Researcher: The target is protein E6 from bovine papillomavirus type 1: MDLKPFARTNPFSGLDCLWCREPLTEVDAFRCMVKDFHVVIREGCRYGACTICLENCLATERRLWQGVPVTGEEAELLHGKTLDRLCIRCCYCGGKLTKNEKHRHVLFNEPFCKTRANIIRGRCYDCCRHGSRSKYP

The starting minibinder is: MSEKLRSLKALLEIQKGLLANEEFVEEFLKQLEEAGGESSLLEVLLMGFAGEHREENGKRAIKFLEDYIKEEEEQ

In silico complex, binder last:
Amino acid sequence: MDLKPFARTNPFSGLDCLWCREPLTEVDAFRCMVKDFHVVIREGCRYGACTICLENCLATERRLWQGVPVTGEEAELLHGKTLDRLCIRCCYCGGKLTKNEKHRHVLFNEPFCKTRANIIRGRCYDCCRHGSRSKYP
Amino acid sequence: MSEKLRSLKALLEIQKGLLANEEFVEEFLKQLEEAGGESSLLEVLLMGFAGEHREENGKRAIKFLEDYIKEEEEQ
């Protein structure tokens, strides 16, 4: 039986956090990989993000750059892509929204949020309990 | 010092570096551009910096983080 290993080489394993310089936990490194982040080069060294710094950075973004609600159609027009092809990250955890997660916004009339520089945020299933559905985020 | 406070201070230090050092900013923007701009940790890192108003946005981000840290220290 040829089981595809879940323990792929993780490019974030053994790296430090870009912000706080603390070593990534195994969970932090896994989260970076699953969220499809790229390793960041800073001063010739490779870095990832620990969960605390990533979430604090996203919380600061929400508070500092109060966004504007946008519909899925408006997001498509802004970027010239269908919603299915548009990369949208969760404003709480930074994870990429799946096709179903993006369609949940449309189905339940939950707006996406346009932040600065036409960046679009949404809520993933794990984080959809945060904030009001009608005044998201 | 709590993990949250340490993290916020680390965020502040990077934002100060981005404001003070154009080469630091350009290093990250090059990486963001090479990654296609959509799935990069750098998108989150460069908060308050996007676009033509780098200095204004950077100062705003720094001020906000300073106030946030002060709030956390006073709890």

Modeller: All structures and outcomes here are computed predictions, not laboratory measurements.

Researcher: The first round makes the binder replacements E27W, L42I, V44D and G48W. E27 hydrogen-bonds to the target's E43 backbone, L42 touches its V40, V44 meets its C57 and L58, and G48 grazes its W65 and R116. What happens?

Modeller: The variant scores below the start, which remains the baseline. The binder shifts, both tryptophans find contacts, and D44 moves to target R116 and I119. A charge probably suits valine's nonpolar site poorly, though no replacement is isolated.

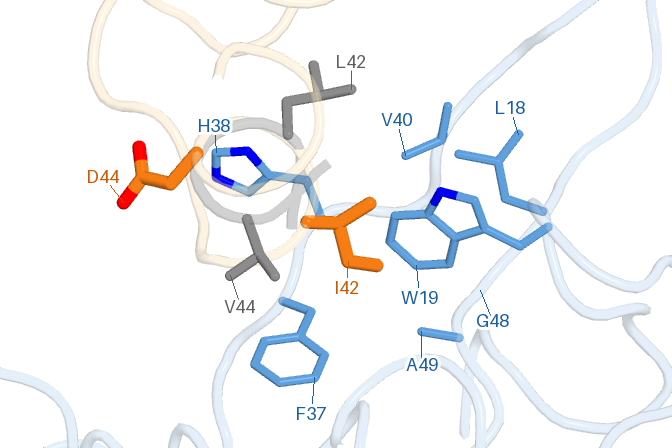
L42I and V44D near target W19, F37 and V40, with old side chains gray, new ones orange and target residues blue. Throughout, dashed lines are the polar contacts of just the one model drawn; the text counts only contacts that most of the models share.

Researcher: What about A35S, S40Q, M47N and N57F? On the target, A35 brushes H38, S40 skims F37 and R89, M47 lies against C57 and T60, and N57 meets W65.

Modeller: Together they are predicted to be neutral and are set aside. Q40 sits closer to the same neighbours, N47 hydrogen-bonds to target E61, and F57 adds target R116. Polar contacts lost elsewhere may offset these gains.

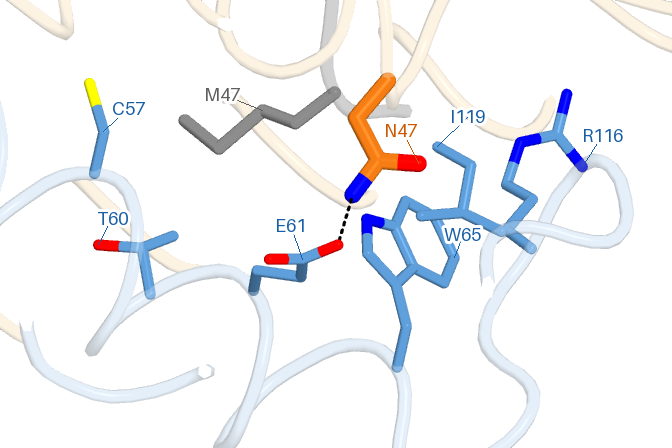
M47N beside target C57, T60, E61 and R116.

Researcher: And R60L? This arginine rests on target L64 and W65 and hydrogen-bonds to the L64 backbone.

Modeller: It scores level with the baseline, so arginine stays. Leucine hardly reaches the target, while binder S39 and N57 gain hydrogen bonds. The arginine's contacts appear replaceable.

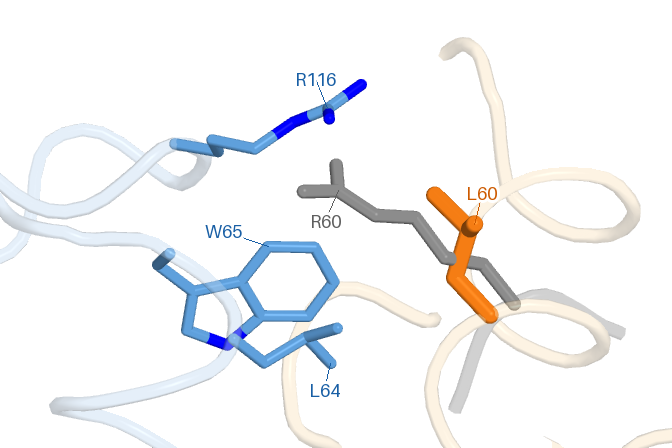
R60L with target L64, W65 and R116.

Researcher: Take L11V, G48E and N57I. L11 nestles among target W19, C53, N56 and C57, G48 has only glancing contacts, and N57 touches target W65.

Modeller: The prediction is neutral, and the baseline stands. In a shifted pose, V11 retains only target W19 and C57, and I57 meets target R116. E48 forms a salt bridge with that arginine but also approaches target E61, so attraction and repulsion may cancel.

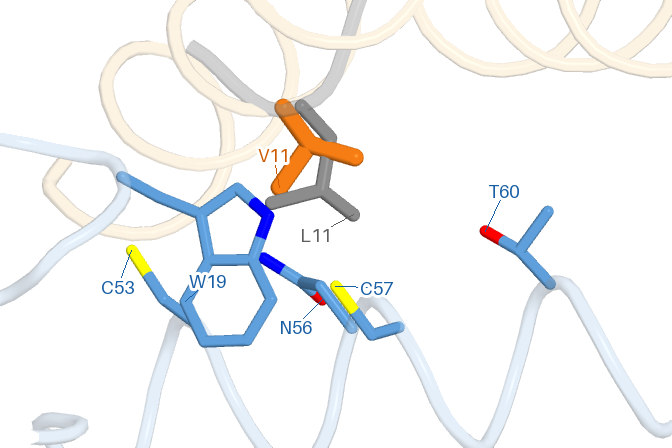
L11V among target W19, C53, N56 and C57.

Researcher: How do E3M, F24D, Q31F and R60V fare? The old residues contact target I52, R42, I41 and L64 respectively, with Q31 and R60 hydrogen-bonding to the target backbone.

Modeller: They are predicted to be strongly deleterious and are dropped. The binder cannot be placed reliably, so there are no new contacts to interpret. Phenylalanine cannot supply glutamine's side-chain hydrogen bond, but that is only one possible cause.

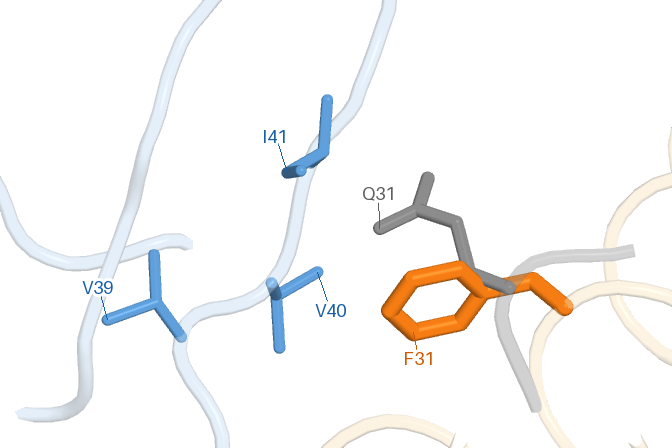
Q31F by target V39, V40 and I41.

Researcher: Next come G17E, L41I and A50M. G17 has no stable partner, L41 sits among target W19, F37, V40, G48 and A49, and A50 just reaches target R116 and A117.

Modeller: This set scores slightly above the baseline and takes its place. E17 forms a salt bridge with target R42, I41 keeps leucine's neighbours, and M50 lies against target A117 and I119. Either the charge pair or the added nonpolar contact could contribute.

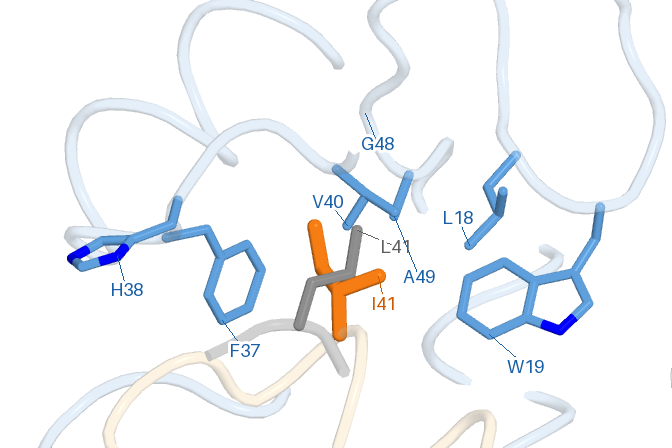
L41I among target W19, F37, V40, G48 and A49.

Researcher: What does S40I do alone? This serine, in the binder's third helix, now touches target F37 and R89.

Modeller: It is predicted to be beneficial and joins the baseline. I40 keeps those partners and reaches target G94, while binder E38 gains a salt bridge with target R89. A larger hydrophobic side chain probably covers the phenylalanine ring and the arginine's aliphatic stem better.

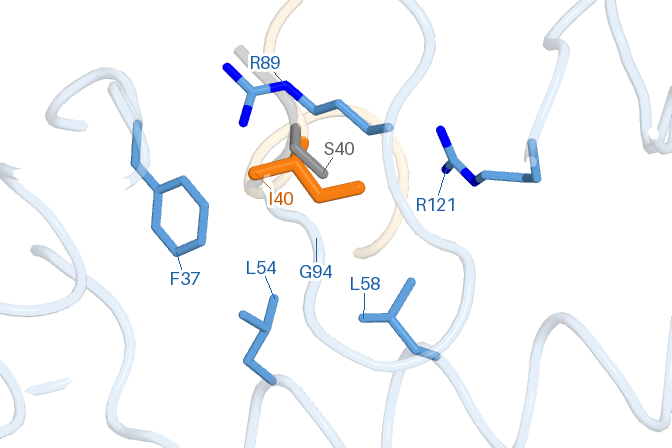
S40I facing target F37, R89 and G94.

Researcher: And E43W? Binder E43 forms a salt bridge with target R121, touches target I119, and hydrogen-bonds through its backbone to target R116.

Modeller: The ranking hardly moves, so glutamate stays. Tryptophan loses the salt bridge but preserves the other contacts, suggesting that this charge pair is dispensable.

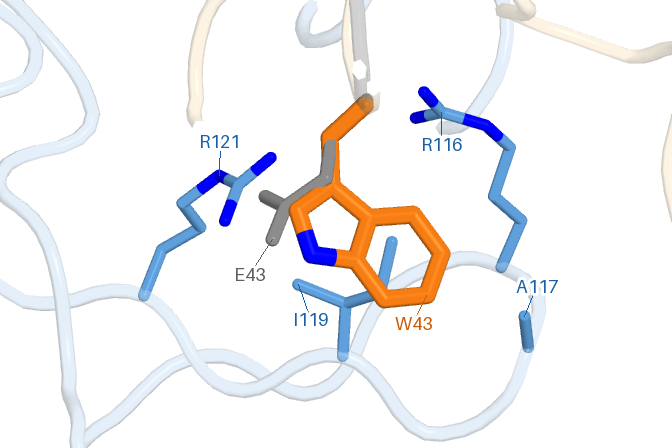
E43W near target R116, I119 and R121.

Researcher: Consider L11F, F28L and A35Q. L11 occupies the patch around target W19 and C57, F28 leans on target V40 and R42, and A35 meets target H38.

Modeller: These come out neutral and are not kept. F11 exchanges target C53 and N56 for T60, L28 makes only faint contact, and Q35 hydrogen-bonds to target H38. Position 11 seems to have room for a ring, though gains could be masking losses.

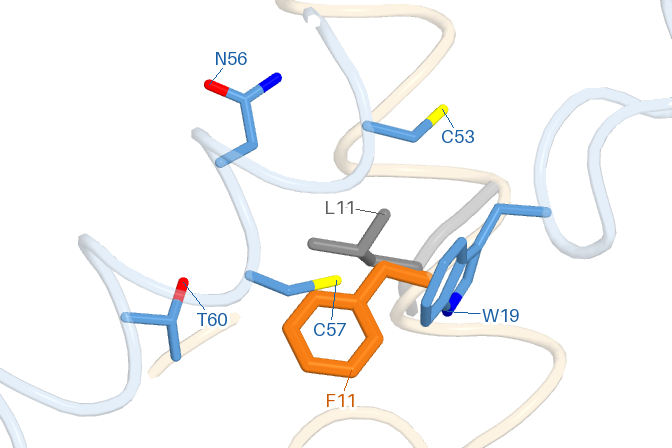
L11F beside target W19, C57 and T60.

Researcher: What of Y68M, in the binder's fourth helix? The tyrosine lies against target R63.

Modeller: It roughly ties with the baseline, which is retained. Methionine only grazes target T60, so the tyrosine's contact probably contributes little.

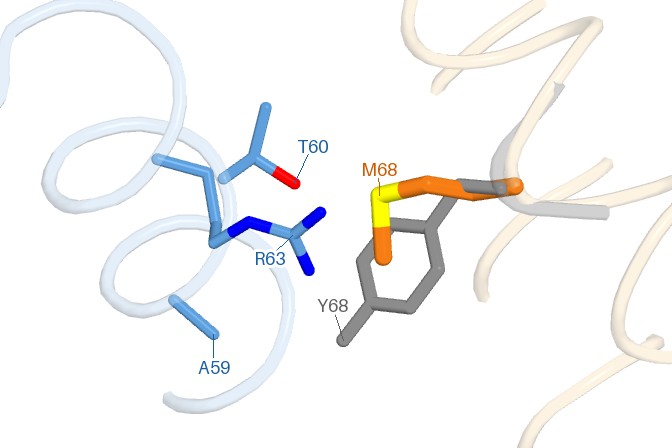
Y68M with target A59, T60 and R63.

Researcher: And M47L? This loop methionine touches target T60, E61 and W65, and its backbone hydrogen-bonds to target R116.

Modeller: The replacement is predicted to be neutral, and methionine remains. Leucine trades target T60 for L64 and keeps the rest. The backbone bond requires no particular side chain, which may explain the tolerance.

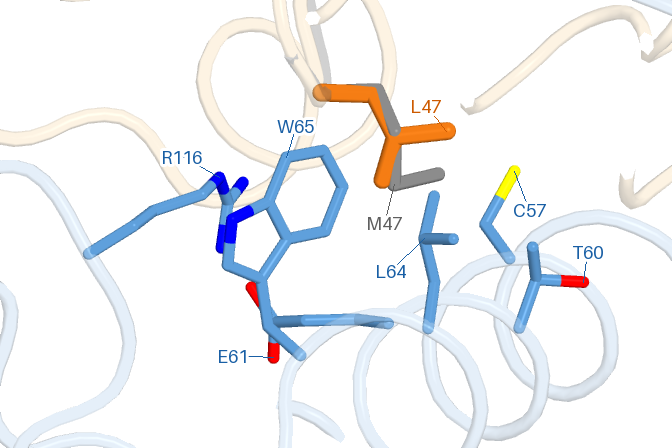
M47L among target E61, L64, W65 and R116.

Researcher: This round combines A10M, L11K and L42V. On the target, A10 touches W19, L11 contacts W19, C53, N56 and C57, and L42 meets V40.

Modeller: The combination is predicted to be deleterious and is discarded. V42 keeps its partner, but M10 now meets target C20 and K11 meets target C57 and T60, both leaving W19. Other first-helix contacts disappear too. A charge in leucine's hydrophobic site is a plausible cause, although lysine is not tested alone.

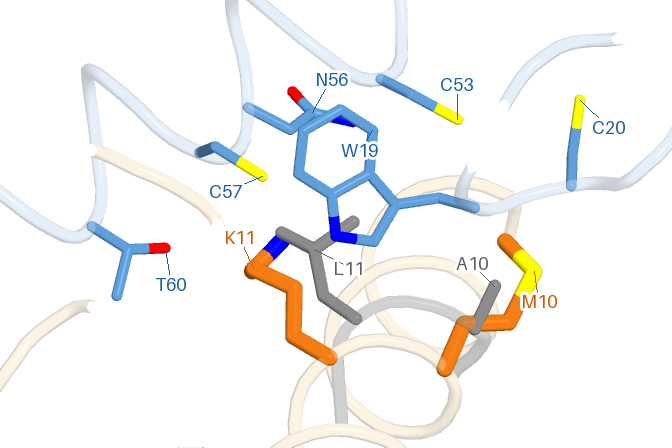
L11K and A10M near target W19, C20, C57 and T60.

Researcher: What happens with E17Q, where the glutamate has a salt bridge to target R42?

Modeller: It scores about the same, so E17 stays. Glutamine hydrogen-bonds to the same arginine, suggesting that an uncharged polar partner is enough.

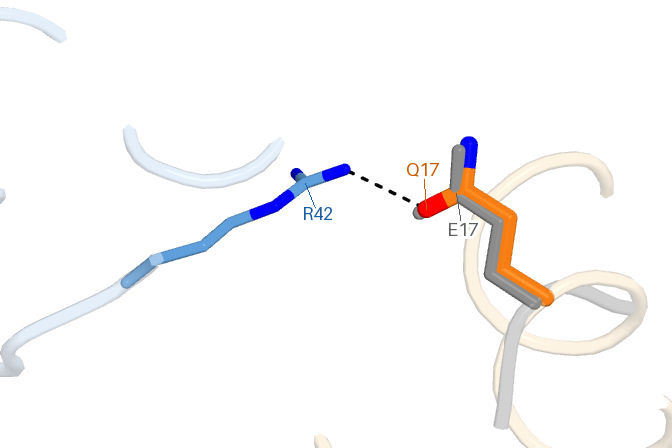
E17Q opposite target R42.

Researcher: Now take E3K, F24A, Q31E and I40S. On the target, E3 touches I52, F24 meets E43, Q31 bonds to the I41 backbone, and I40 covers F37, R89 and G94.

Modeller: The variant falls below the baseline and is not carried forward. K3 and E31 preserve the old contacts, while A24 has no lasting partner. S40 hydrogen-bonds to target R89 but loses G94. Undoing S40I probably contributes, since that replacement is favorable on its own.

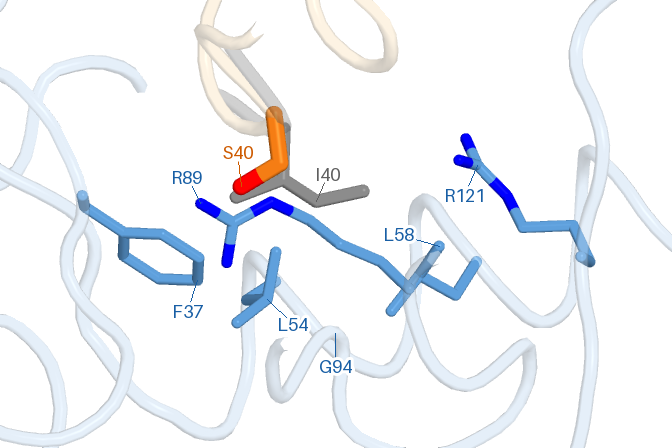
I40S beside target F37, R89 and G94.

Researcher: How about L11I, F24L, A61T and Y68M? On the target, L11 contacts W19, C53, N56 and C57, F24 touches E43, A61 skims L64, and Y68 rests on R63.

Modeller: They are predicted to be slightly beneficial, and all enter the baseline. I11 keeps its partners except target C53, and T61 settles against target L64, while L24 and M68 make only light contact. Threonine's extra bulk or isoleucine's shape may help, but only Y68M has been isolated, and it is neutral alone.

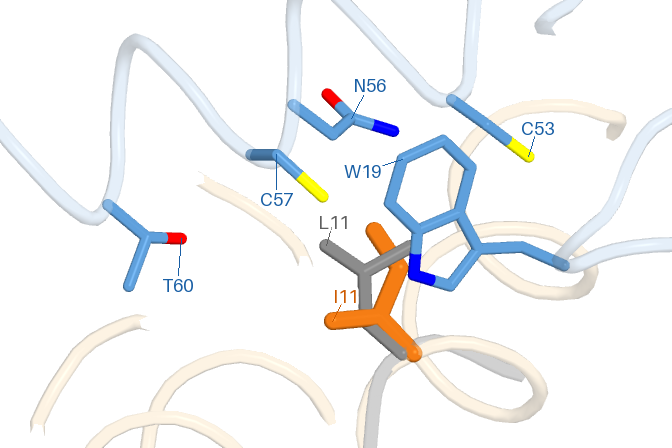
L11I among target W19, C53, N56 and C57.

Researcher: Next are I14S, F28Y, M47F and M50K. On the target, I14 touches L18 and W19, F28 meets V40 and R42, M47 spans C57, T60, E61 and W65, and M50 covers A117 and I119.

Modeller: The net prediction is neutral, leaving the baseline unchanged. S14 nearly loses contact and K50 gives up target I119, whereas Y28 hydrogen-bonds to target R42 and F47 keeps methionine's partners. The new bond may compensate for the reduced packing.

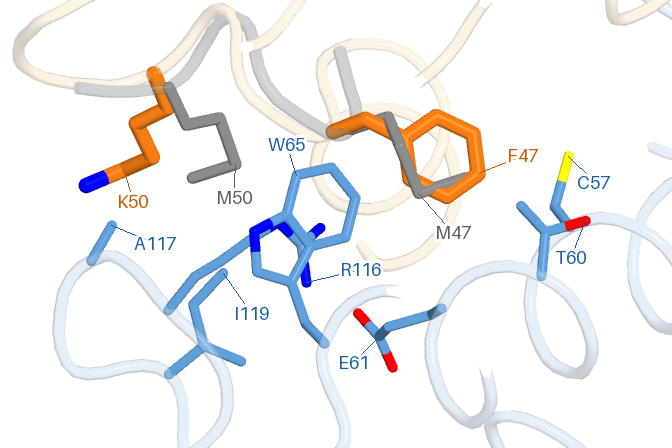
M47F and M50K near target E61, W65, R116, A117 and I119.

Researcher: And K4Y? This first-helix lysine only brushes target I52 and N56.

Modeller: It scores on a par with the baseline and is left out. Tyrosine rests against target N56, but binder S7, A10 and A35 lose contacts, perhaps cancelling the gain.

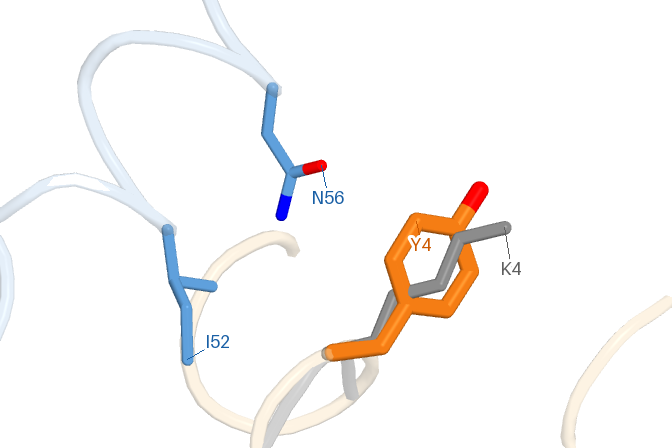
K4Y with target I52 and N56.

Researcher: What about M50V, where the loop methionine lies on target A117 and I119?

Modeller: Valine is predicted to be neutral, so methionine stays. The shorter side chain touches target R116 instead, suggesting that methionine's particular contacts are not essential.

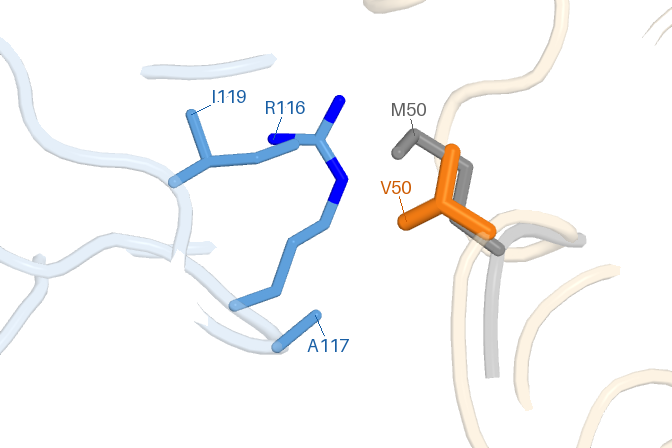
M50V beside target R116, A117 and I119.

Researcher: Which design ranks highest overall?

Modeller: The one carrying L11I, G17E, F24L, S40I, L41I, A50M, A61T and Y68M. It scores far above the start, and its interface is confidently predicted: MSEKLRSLKAILEIQKELLANEELVEEFLKQLEEAGGESIILEVLLMGFMGEHREENGKRTIKFLEDMIKEEEEQ

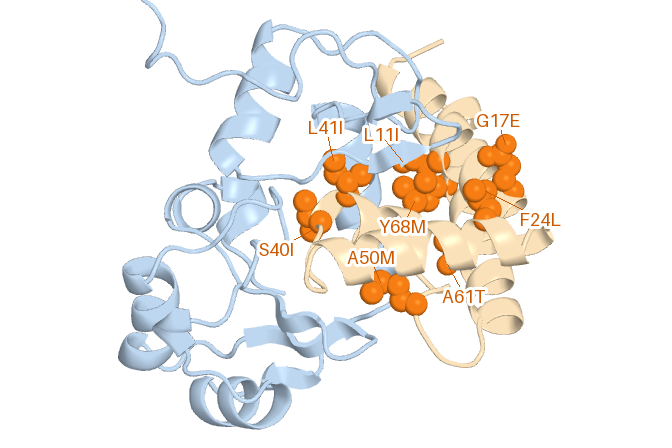
The whole final complex, with the target pale blue, the binder pale orange and side chains that differ from the start as orange spheres.

Researcher: So what does this target want from a binder?

Modeller: The predictions favor a hydrophobic face built from the binder's first and third helices. Binder I11, I14, I41, V44 and L45 gather around target W19, with I41 also reaching target F37 and V40. The clearest single gain is isoleucine over serine at binder position 40, against target F37, R89 and G94. Leucine or isoleucine suits position 41, and position 11 accepts several nonpolar shapes, at least within combinations.

Around that face, the favored design places a hydrogen-bond acceptor at 17 opposite target R42, and bonds Q31 to the target's I41 backbone. It also offers the backbones of 43 and 47 to target R116. Binder positions 4, 43, 47, 50, 60 and 68 each tolerate a single replacement without a clear change in rank.

The predictions argue against returning to serine at 40. They also suggest avoiding lysine at 11, aspartate at 44, and stripping the target-backbone hydrogen bonds from 31 and 60 together, though each of those cautions rests on a round with several replacements.